# Side-chain swaps in a nanobody against a DUF6881 protein

A lone tryptophan, set in a strand, marks the binding site on the target, a DUF6881 domain-containing protein from Actinomycetes. It shares that surface with other hydrophobic side chains and with loops rich in glutamate.

Target sequence: MRYLRVEWHHDFPEEPVKLYSEIDDEGYELRKVQVFRDERLERADAETETAATGLSEVPIGPVEEIDAQEEFSASTITRAEFEHIWSRAAGPGDEPGPVTR

Starting nanobody (VHH): EVQLLESGGGLVQPGGSLRLSCAASGFNFAFSFLSWVRQAPGKGPEWVSGIILATRSIYYADSVKGRFTISRDNSKNTLYLQMNSLRAEDTAVYYCAKGRFNDIETLKGYRGQGTLVTVSS

Here is the predicted structure of the unmutated complex.
Amino acid sequence: MRYLRVEWHHDFPEEPVKLYSEIDDEGYELRKVQVFRDERLERADAETETAATGLSEVPIGPVEEIDAQEEFSASTITRAEFEHIWSRAAGPGDEPGPVTR
Amino acid sequence: EVQLLESGGGLVQPGGSLRLSCAASGFNFAFSFLSWVRQAPGKGPEWVSGIILATRSIYYADSVKGRFTISRDNSKNTLYLQMNSLRAEDTAVYYCAKGRFNDIETLKGYRGQGTLVTVSS
Repeated sequence: MRYLRVEWHHDFPEEPVKLYSEIDDEGYELRKVQVFRDERLERADAETETAATGLSEVPIGPVEEIDAQEEFSASTITRAEFEHIWSRAAGPGDEPGPVTR
Repeated sequence: EVQLLESGGGLVQPGGSLRLSCAASGFNFAFSFLSWVRQAPGKGPEWVSGIILATRSIYYADSVKGRFTISRDNSKNTLYLQMNSLRAEDTAVYYCAKGRFNDIETLKGYRGQGTLVTVSS
């Protein structure tokens, strides 16, 4: 299990600028948090996603390969750092599971 | 080692369809900006379409929007460009490239050798 923070350097108004990932030993993403330019947070896991935020469809590669790209800056983070941002993303709009309102 | 291999080009009549393929290997597919770029005879390169799999982001140039569709096959690390309603001005060498779609001039080290599409009656 590994945890990544990826910063995406771009000028698009509607794309995320930071991505936080929980990744299994096979490279598949289990949980994700995306931070948008206006600082809005969205999160996803195997059971929940939003229109703009969902799990990667392909394995996440080594952090060094991501960090080597000019468009991205990537680093390994701790589980505690990931759980902190994960909890911050748990707003009413981040829980599409309940059908009863 | 980064490898990009385009295929699927050919001669087609106006209004026809063609599907290009790009086999990609040797790099992190998820956090790569992958693009289709074309160069018509006597013109500079023109970005056509791009995708980032990690964010599910897909982009098209205005000149092809509604006619071309970018897609992929995750099991084969292959990128596709479905081209419909082809026009004479779509005639070009099409390249699969690893790079940002607003950074077209830096694609030389990160593109395949290209596949020729000719649209002619």

Every structure and every effect on binding described here came from computation, not from experiment. Each mutant was built on and compared with the baseline, the best design up to that point. Residues are numbered sequentially along each chain, not by an antibody scheme, and all swaps were in the binder.

## 1. N28→Q + F33→R

In CDR1, N28 only grazed the target between P59 and I66, and F33 brushed target E71. The pair of swaps was predicted to make the nanobody neither tighter nor looser than the baseline, and was set aside. Q28 rested against target G61 and E65, while R33 formed a salt bridge with E71. These polar contacts may only have repaid the cost of shedding water.

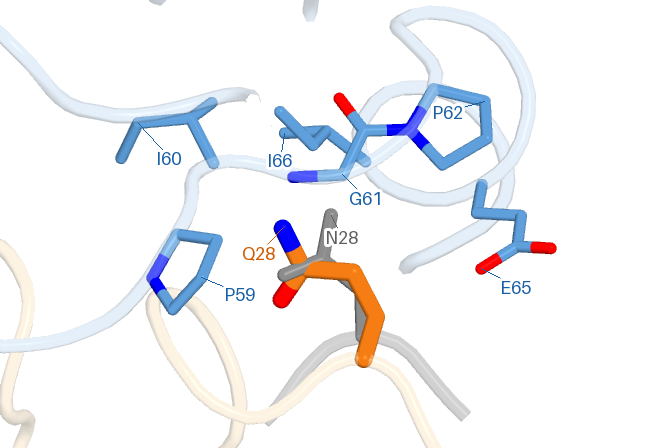
N28→Q beside target I60, G61 and E65, with the old side chain in gray, the new one in orange and target residues in blue. The close-ups each come from a single predicted structure, whose polar contacts are dashed; the discussion ignores those that don't recur across predictions.

## 2. F31→L

F31 of CDR1 sat in a hydrophobic pocket of target V6, I60, I66 and F72, its backbone hydrogen-bonded to Q69. Judged against the baseline, leucine conferred diminished predicted binding. The mutant could not be placed reliably on the target, but a smaller side chain plausibly left the pocket underfilled.

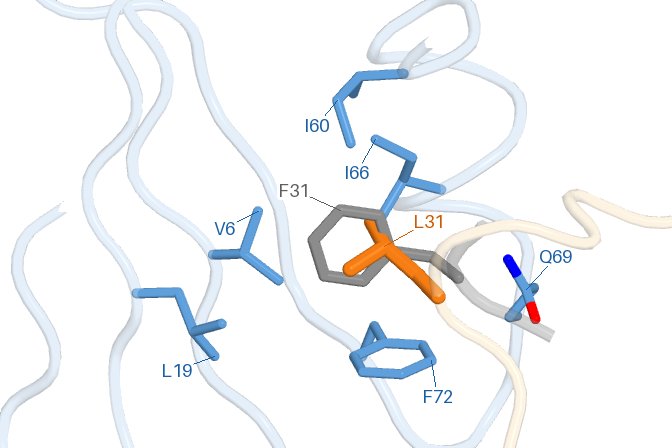
F31→L with target V6, I60, I66 and F72.

## 3. I52→A

I52 of CDR2 leaned on the site's tryptophan, target W8. In the alanine mutant, the modelled hold on the target was essentially unchanged, and isoleucine stayed. A52 still touched W8, while binder T55 gained contacts with target E15 and P16 and binder R56 lost a hydrogen bond to target L55. The full bulk of isoleucine seemed dispensable.

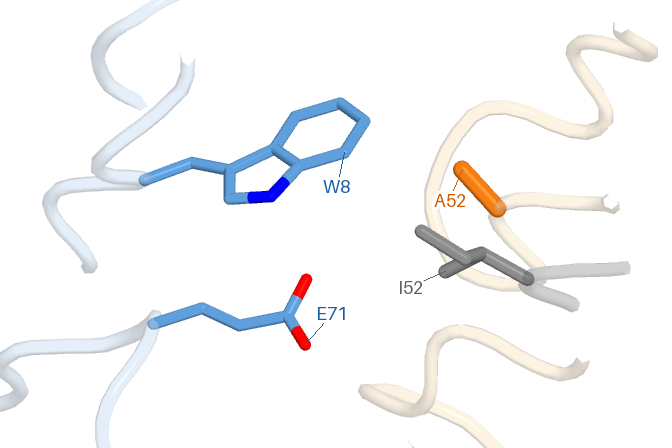
I52→A with target W8 and E71.

## 4. F31→R

Arginine replaced the ring lodged among target V6, I60, I66 and F72. The swap was predicted to make the nanobody a looser binder than the baseline. No trustworthy arrangement of the complex emerged, though a charged group would be expected to sit poorly among nonpolar side chains.

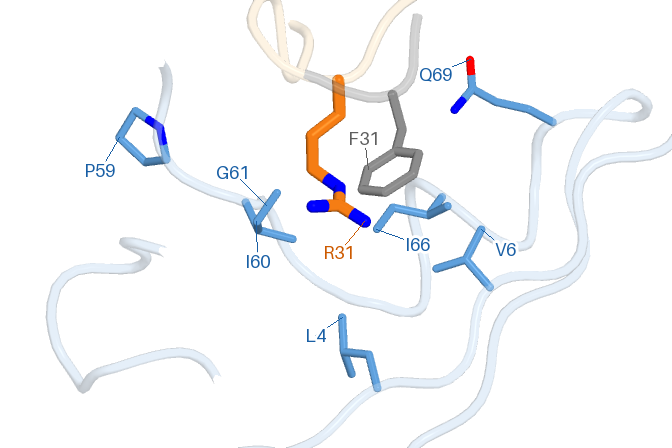
F31→R, laid onto the earlier design's pose, with target V6, I60, I66 and Q69.

## 5. A54→I

A54 of CDR2 met the target through a hydrogen bond from its backbone to K32. Against the baseline, isoleucine conferred greatly improved computed binding, and this mutant became the baseline.

I54 kept that bond and reached target L19. Nearby, binder I52 settled against target E15, and binder T55 engaged E15 and P16. The larger side chain probably covered hydrophobic surface beyond the reach of a methyl group. The T55 contacts alone were a less likely cause, since they had also appeared in mutant 3 without benefit.

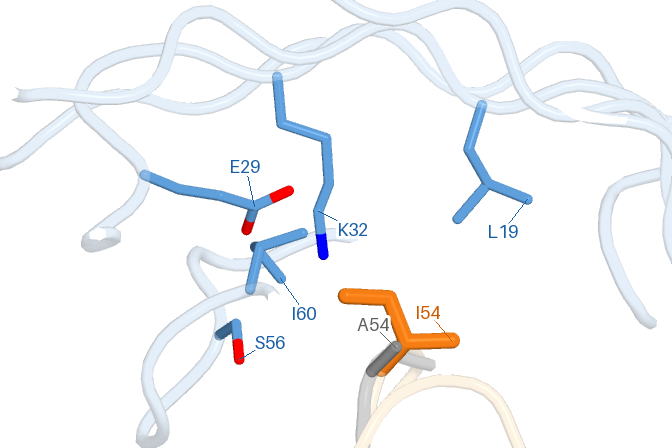
A54→I with target L19, K32 and I60.

## 6. I52→K

I52 now lay against target W8 and E15. In the lysine mutant, the predicted hold was far weaker than the baseline's, and the model settled on no dependable binding mode. Although lysine could in principle pair with E15, burying its charge beside W8 may have cost more than pairing returned.

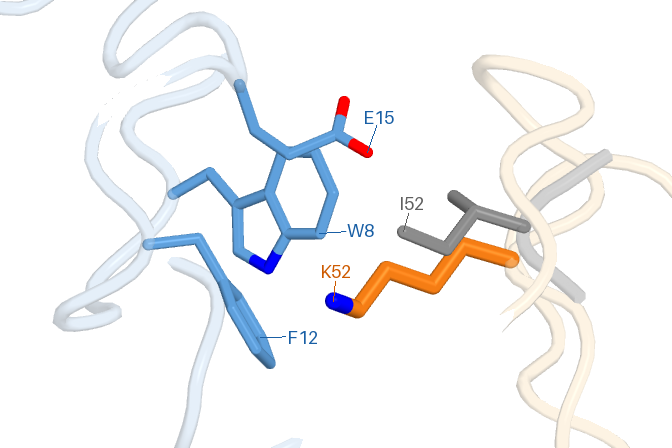
I52→K with target W8, F12 and E15.

## 7. I52→E

Glutamate brought the opposite charge to the spot where I52 touched target W8 and E15. It was computed to make the nanobody a much looser binder than the baseline, again without a reliable placement. Repulsion from E15 may have contributed, but with alanine tolerated and both charges penalized, the simpler inference was that this position needed to stay nonpolar.

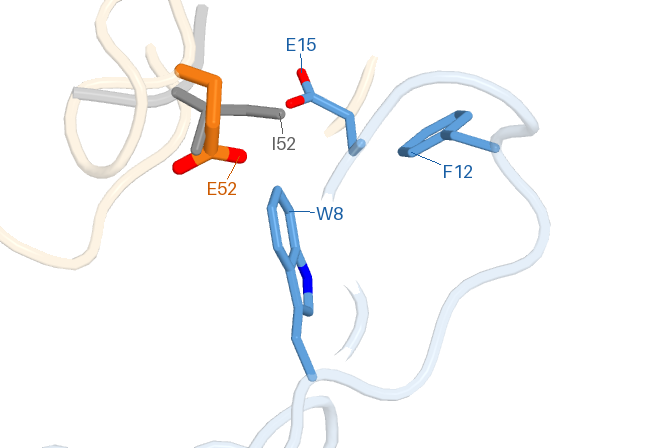
I52→E with target W8, F12 and E15.

## 8. F31→W + G99→L

F31 occupied the pocket of target V6, I60, I66 and F72, while G99 of CDR3 hardly reached target E71. Together the swaps conferred better predicted binding than the baseline's, and both were carried forward.

W31 retained the pocket contacts, added target L19 and hydrogen-bonded to the backbone of I60, which a phenylalanine ring cannot do. Binder N28, F101 and N102 gained hydrogen bonds with target I60, E71 and D11, respectively. L99 made no lasting contact. A fuller pocket was a plausible explanation, but L99 might have reshaped CDR3, so neither swap could take sole credit.

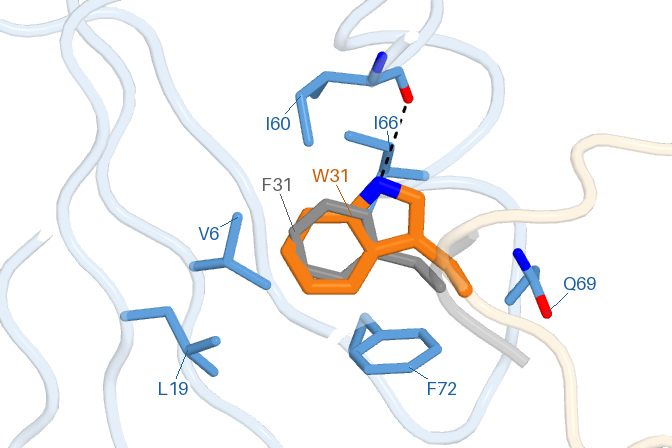
F31→W with target V6, L19, I60, I66 and F72.

## 9. I52→V

In the new baseline, I52 touched target W8, F12 and E15. With valine there, the computed hold was about the same, and the swap was not kept. V52 contacted only W8, as alanine had, supporting the idea that nonpolar character mattered more than size.

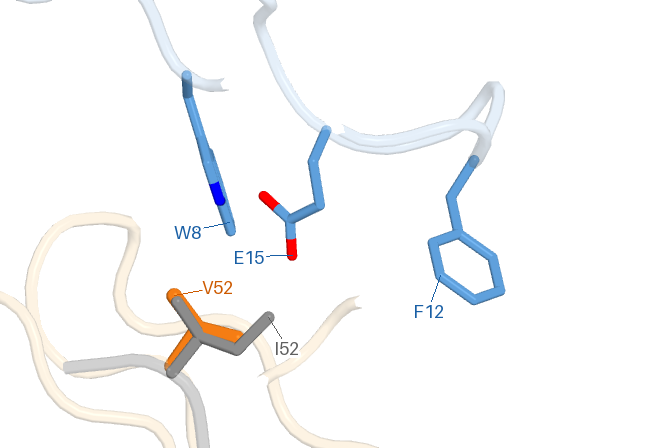
I52→V with target W8, F12 and E15.

## 10. W31→L + I54→V

W31 spanned target V6, L19, I60, I66 and F72, and the backbone of I54 bonded to target K32. Shrinking both was predicted to make the nanobody far looser than the baseline. L31 reached only I66 and F72, and the hydrogen bonds from binder positions 28 and 31 to I60 disappeared. V54 kept the K32 bond and touched L19. The contacts pointed to position 31, although this mutant alone could not separate the swaps.

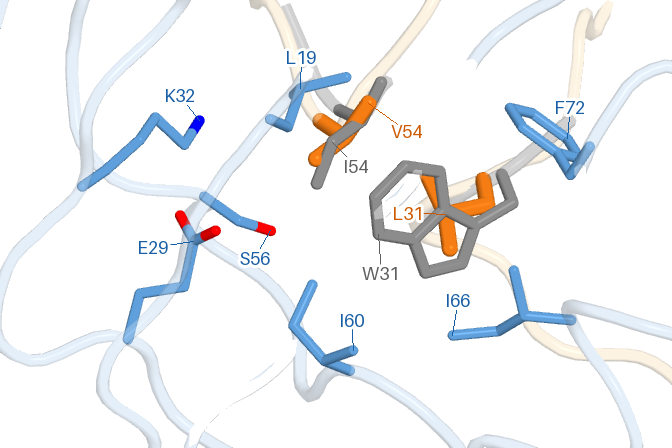
W31→L + I54→V with target L19, K32, I60, I66 and F72.

## 11. S57→R

S57 of CDR2 hydrogen-bonded to target E15. Judged against the baseline, arginine conferred no real change in modelled binding, so serine remained. R57 formed salt bridges with target E14 and E15 and bonded to the backbone of E14. Desolvating and immobilizing such a long side chain may have offset those attractions.

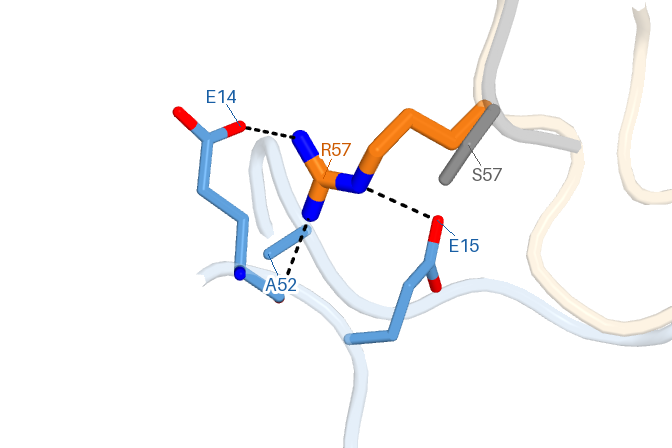
S57→R with target E14, E15 and A52.

## 12. Y59→N

Y59 of CDR2 also offered a hydrogen bond to target E15. In the asparagine mutant, the predicted hold was weaker than the baseline's. N59 had no consistent contact with the target, probably because its amide was too short to reach where the tyrosine hydroxyl had been.

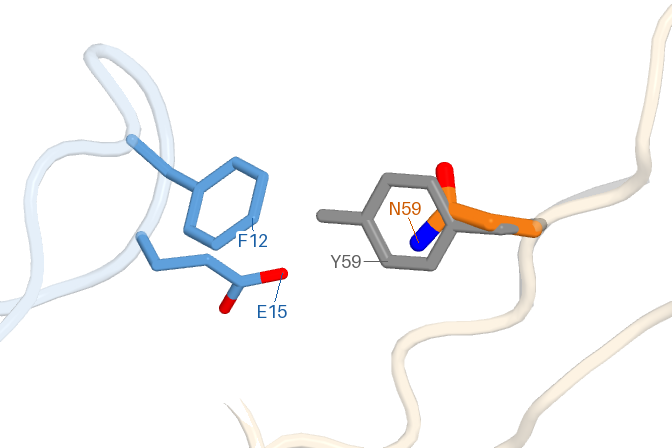
Y59→N with target F12 and E15.

## 13. W31→L

Here W31, which filled the pocket and bonded to the backbone of target I60, was the only residue changed. Leucine was computed to make the binder much looser than the baseline. L31 kept target I66 and F72 but lost V6, L19 and I60, and binder I54 touching L19 did not compensate. This swap was thus enough for a large loss like that of mutant 10, leaving the effect of I54→V unresolved.

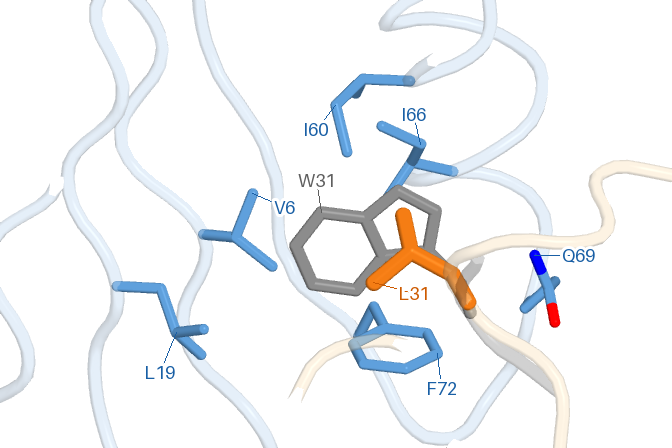
W31→L with target V6, L19, I60, I66 and F72.

## 14. W31→V

Valine took the place of the indole that lay among target V6, L19, I60, I66 and F72. Relative to the baseline, it conferred sharply diminished predicted binding. V31 touched just I66 and F72, and binder N28 again lost its bond to I60. Hydrophobicity alone appeared insufficient in a pocket suited to a broad aromatic ring.

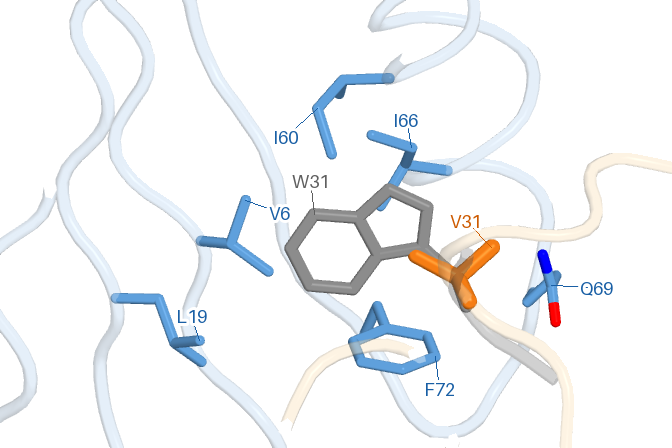
W31→V with target V6, L19, I60, I66 and F72.

## 15. T55→S

T55 of CDR2 hydrogen-bonded to target E15 and rested on P16. In the serine mutant, the modelled hold was little changed, and the baseline stood. S55 preserved the E15 bond but lost P16, amid some reshuffling of contacts elsewhere. Threonine's extra methyl group seemed to contribute little.

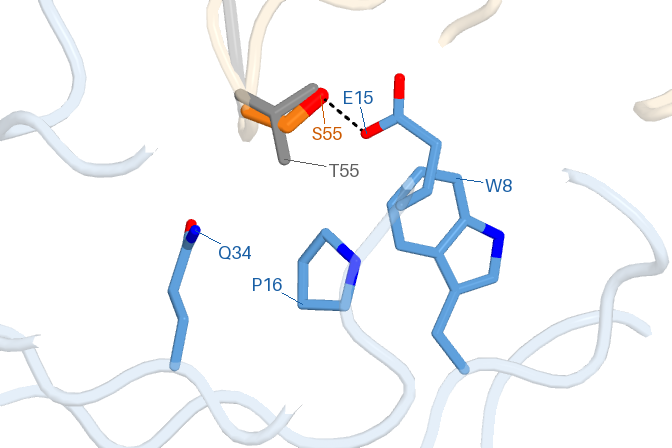
T55→S with target W8, E15 and P16.

## 16. R56→Y

R56 of CDR2 formed salt bridges with target E49 and E57 and lay along G54. Tyrosine was predicted to make the nanobody a looser binder than the baseline. Y56 still leaned on E57, but a neutral ring could not replace the charge pairing, which likely explained the loss.

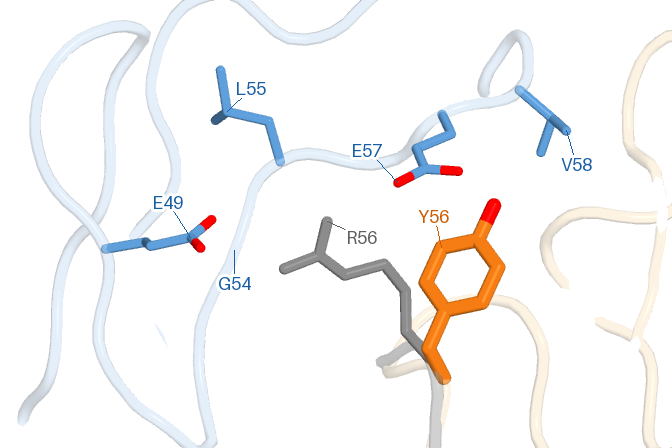
R56→Y with target E49, G54 and E57.

## 17. F101→L

F101 of CDR3 nestled among target W8, F12, E71 and F72, its backbone bonded to E71. Judged against the baseline, leucine conferred improved computed binding and was carried forward.

L101 kept W8, F12 and the backbone bond, but exchanged packing against E71 and F72 for target H10 and E15. Binder R100 now lay against E71. Despite contacts lost at binder A30 and N74, the branched side chain may have fitted this aromatic corner better than a rigid, flat ring.

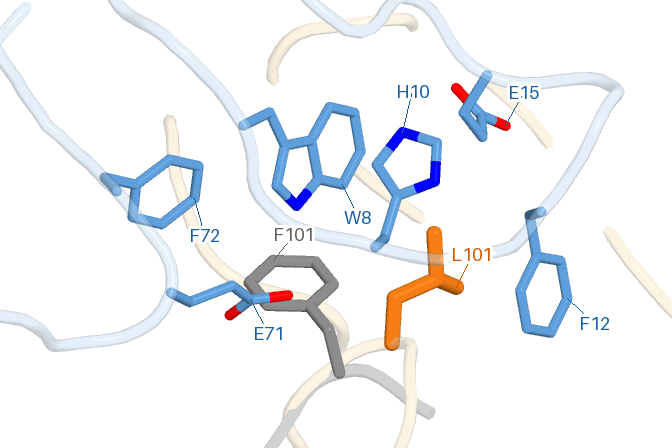
F101→L with target W8, H10, F12, E15 and E71.

## 18. N28→R

In this baseline, N28 only skimmed target P59, I60, G61 and E65. In the arginine mutant, the predicted hold was about the same, so asparagine was retained. R28 lay against G61 and formed a salt bridge with E65 on the target's helix. At the edge of the interface, water probably competed well for both charges.

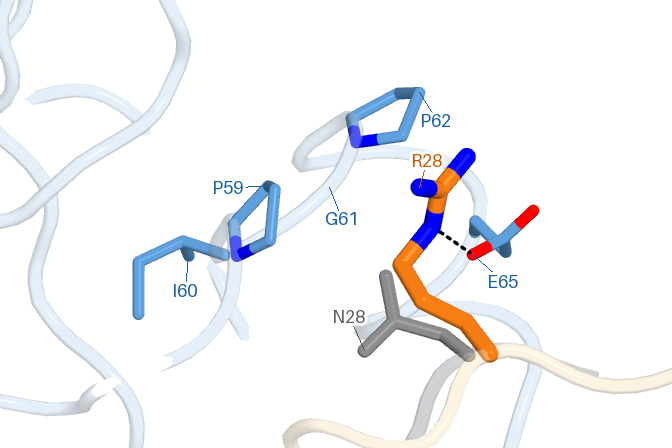
N28→R with target I60, G61 and E65.

## 19. N28→S + S57→F

N28 made glancing contact around target G61, and S57 hydrogen-bonded to target E15. The combined swaps were predicted to make the binder looser than the baseline. S28 found no stable partner. F57 pressed against target E15 and A52 without the hydrogen bond, and binder Y59 lost its packing against E15. Crowding a carboxylate with a nonpolar ring may have been costly, but neither swap was tested alone.

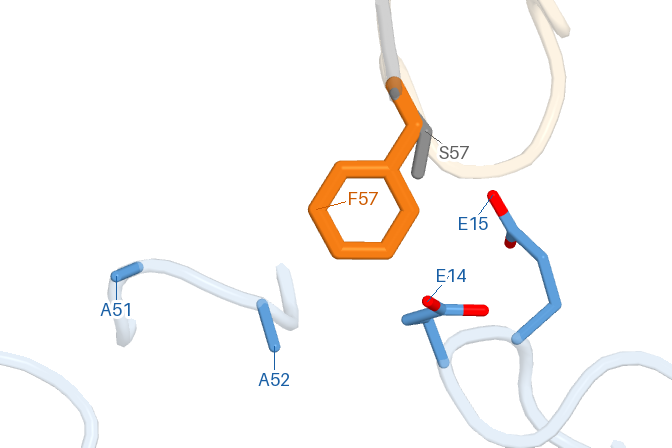
S57→F with target E14, E15 and A52.

## What this target wants from a binder

The best design was mutant 17, carrying F31→W + A54→I + G99→L + F101→L. It was predicted to bind far better than the starting nanobody, and its interface was modelled with confidence.

Final sequence: EVQLLESGGGLVQPGGSLRLSCAASGFNFAWSFLSWVRQAPGKGPEWVSGIILITRSIYYADSVKGRFTISRDNSKNTLYLQMNSLRAEDTAVYYCAKLRLNDIETLKGYRGQGTLVTVSS

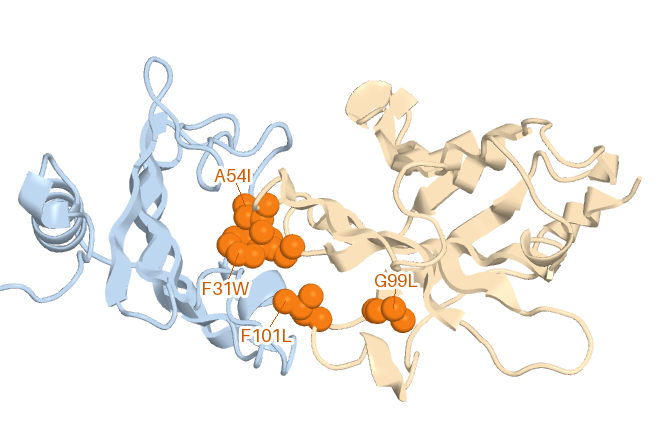
The whole final complex, with the target in pale blue, the binder in pale orange and the side chains that differ from the start as orange spheres.

The predictions favored a large aromatic residue at binder position 31, in the pocket of target V6, L19, I60, I66 and F72. Tryptophan served there in the best design, though its advantage over phenylalanine was never separated from G99→L. They also favored isoleucine over alanine at 54, even though its contact with L19 did not persist in the final model. Beside target W8, they preferred leucine to phenylalanine at 101 and accepted alanine, valine or isoleucine at 52.

Around this hydrophobic core, the models favored keeping the existing partners of the target's glutamates: binder R56 for E49 and E57, and binder Y59 for E15. Positions 55 and 57 tolerated swaps that preserved a polar bond to E15.

The predictions argued against small aliphatic residues or arginine at 31, either charge at 52, loss of the positive charge at 56 and a short side chain at 59, with a less certain warning against phenylalanine at 57. Extra arginines at 28, 33 or 57 formed salt bridges, yet none of the mutants carrying them showed a computed gain, even on this acidic surface.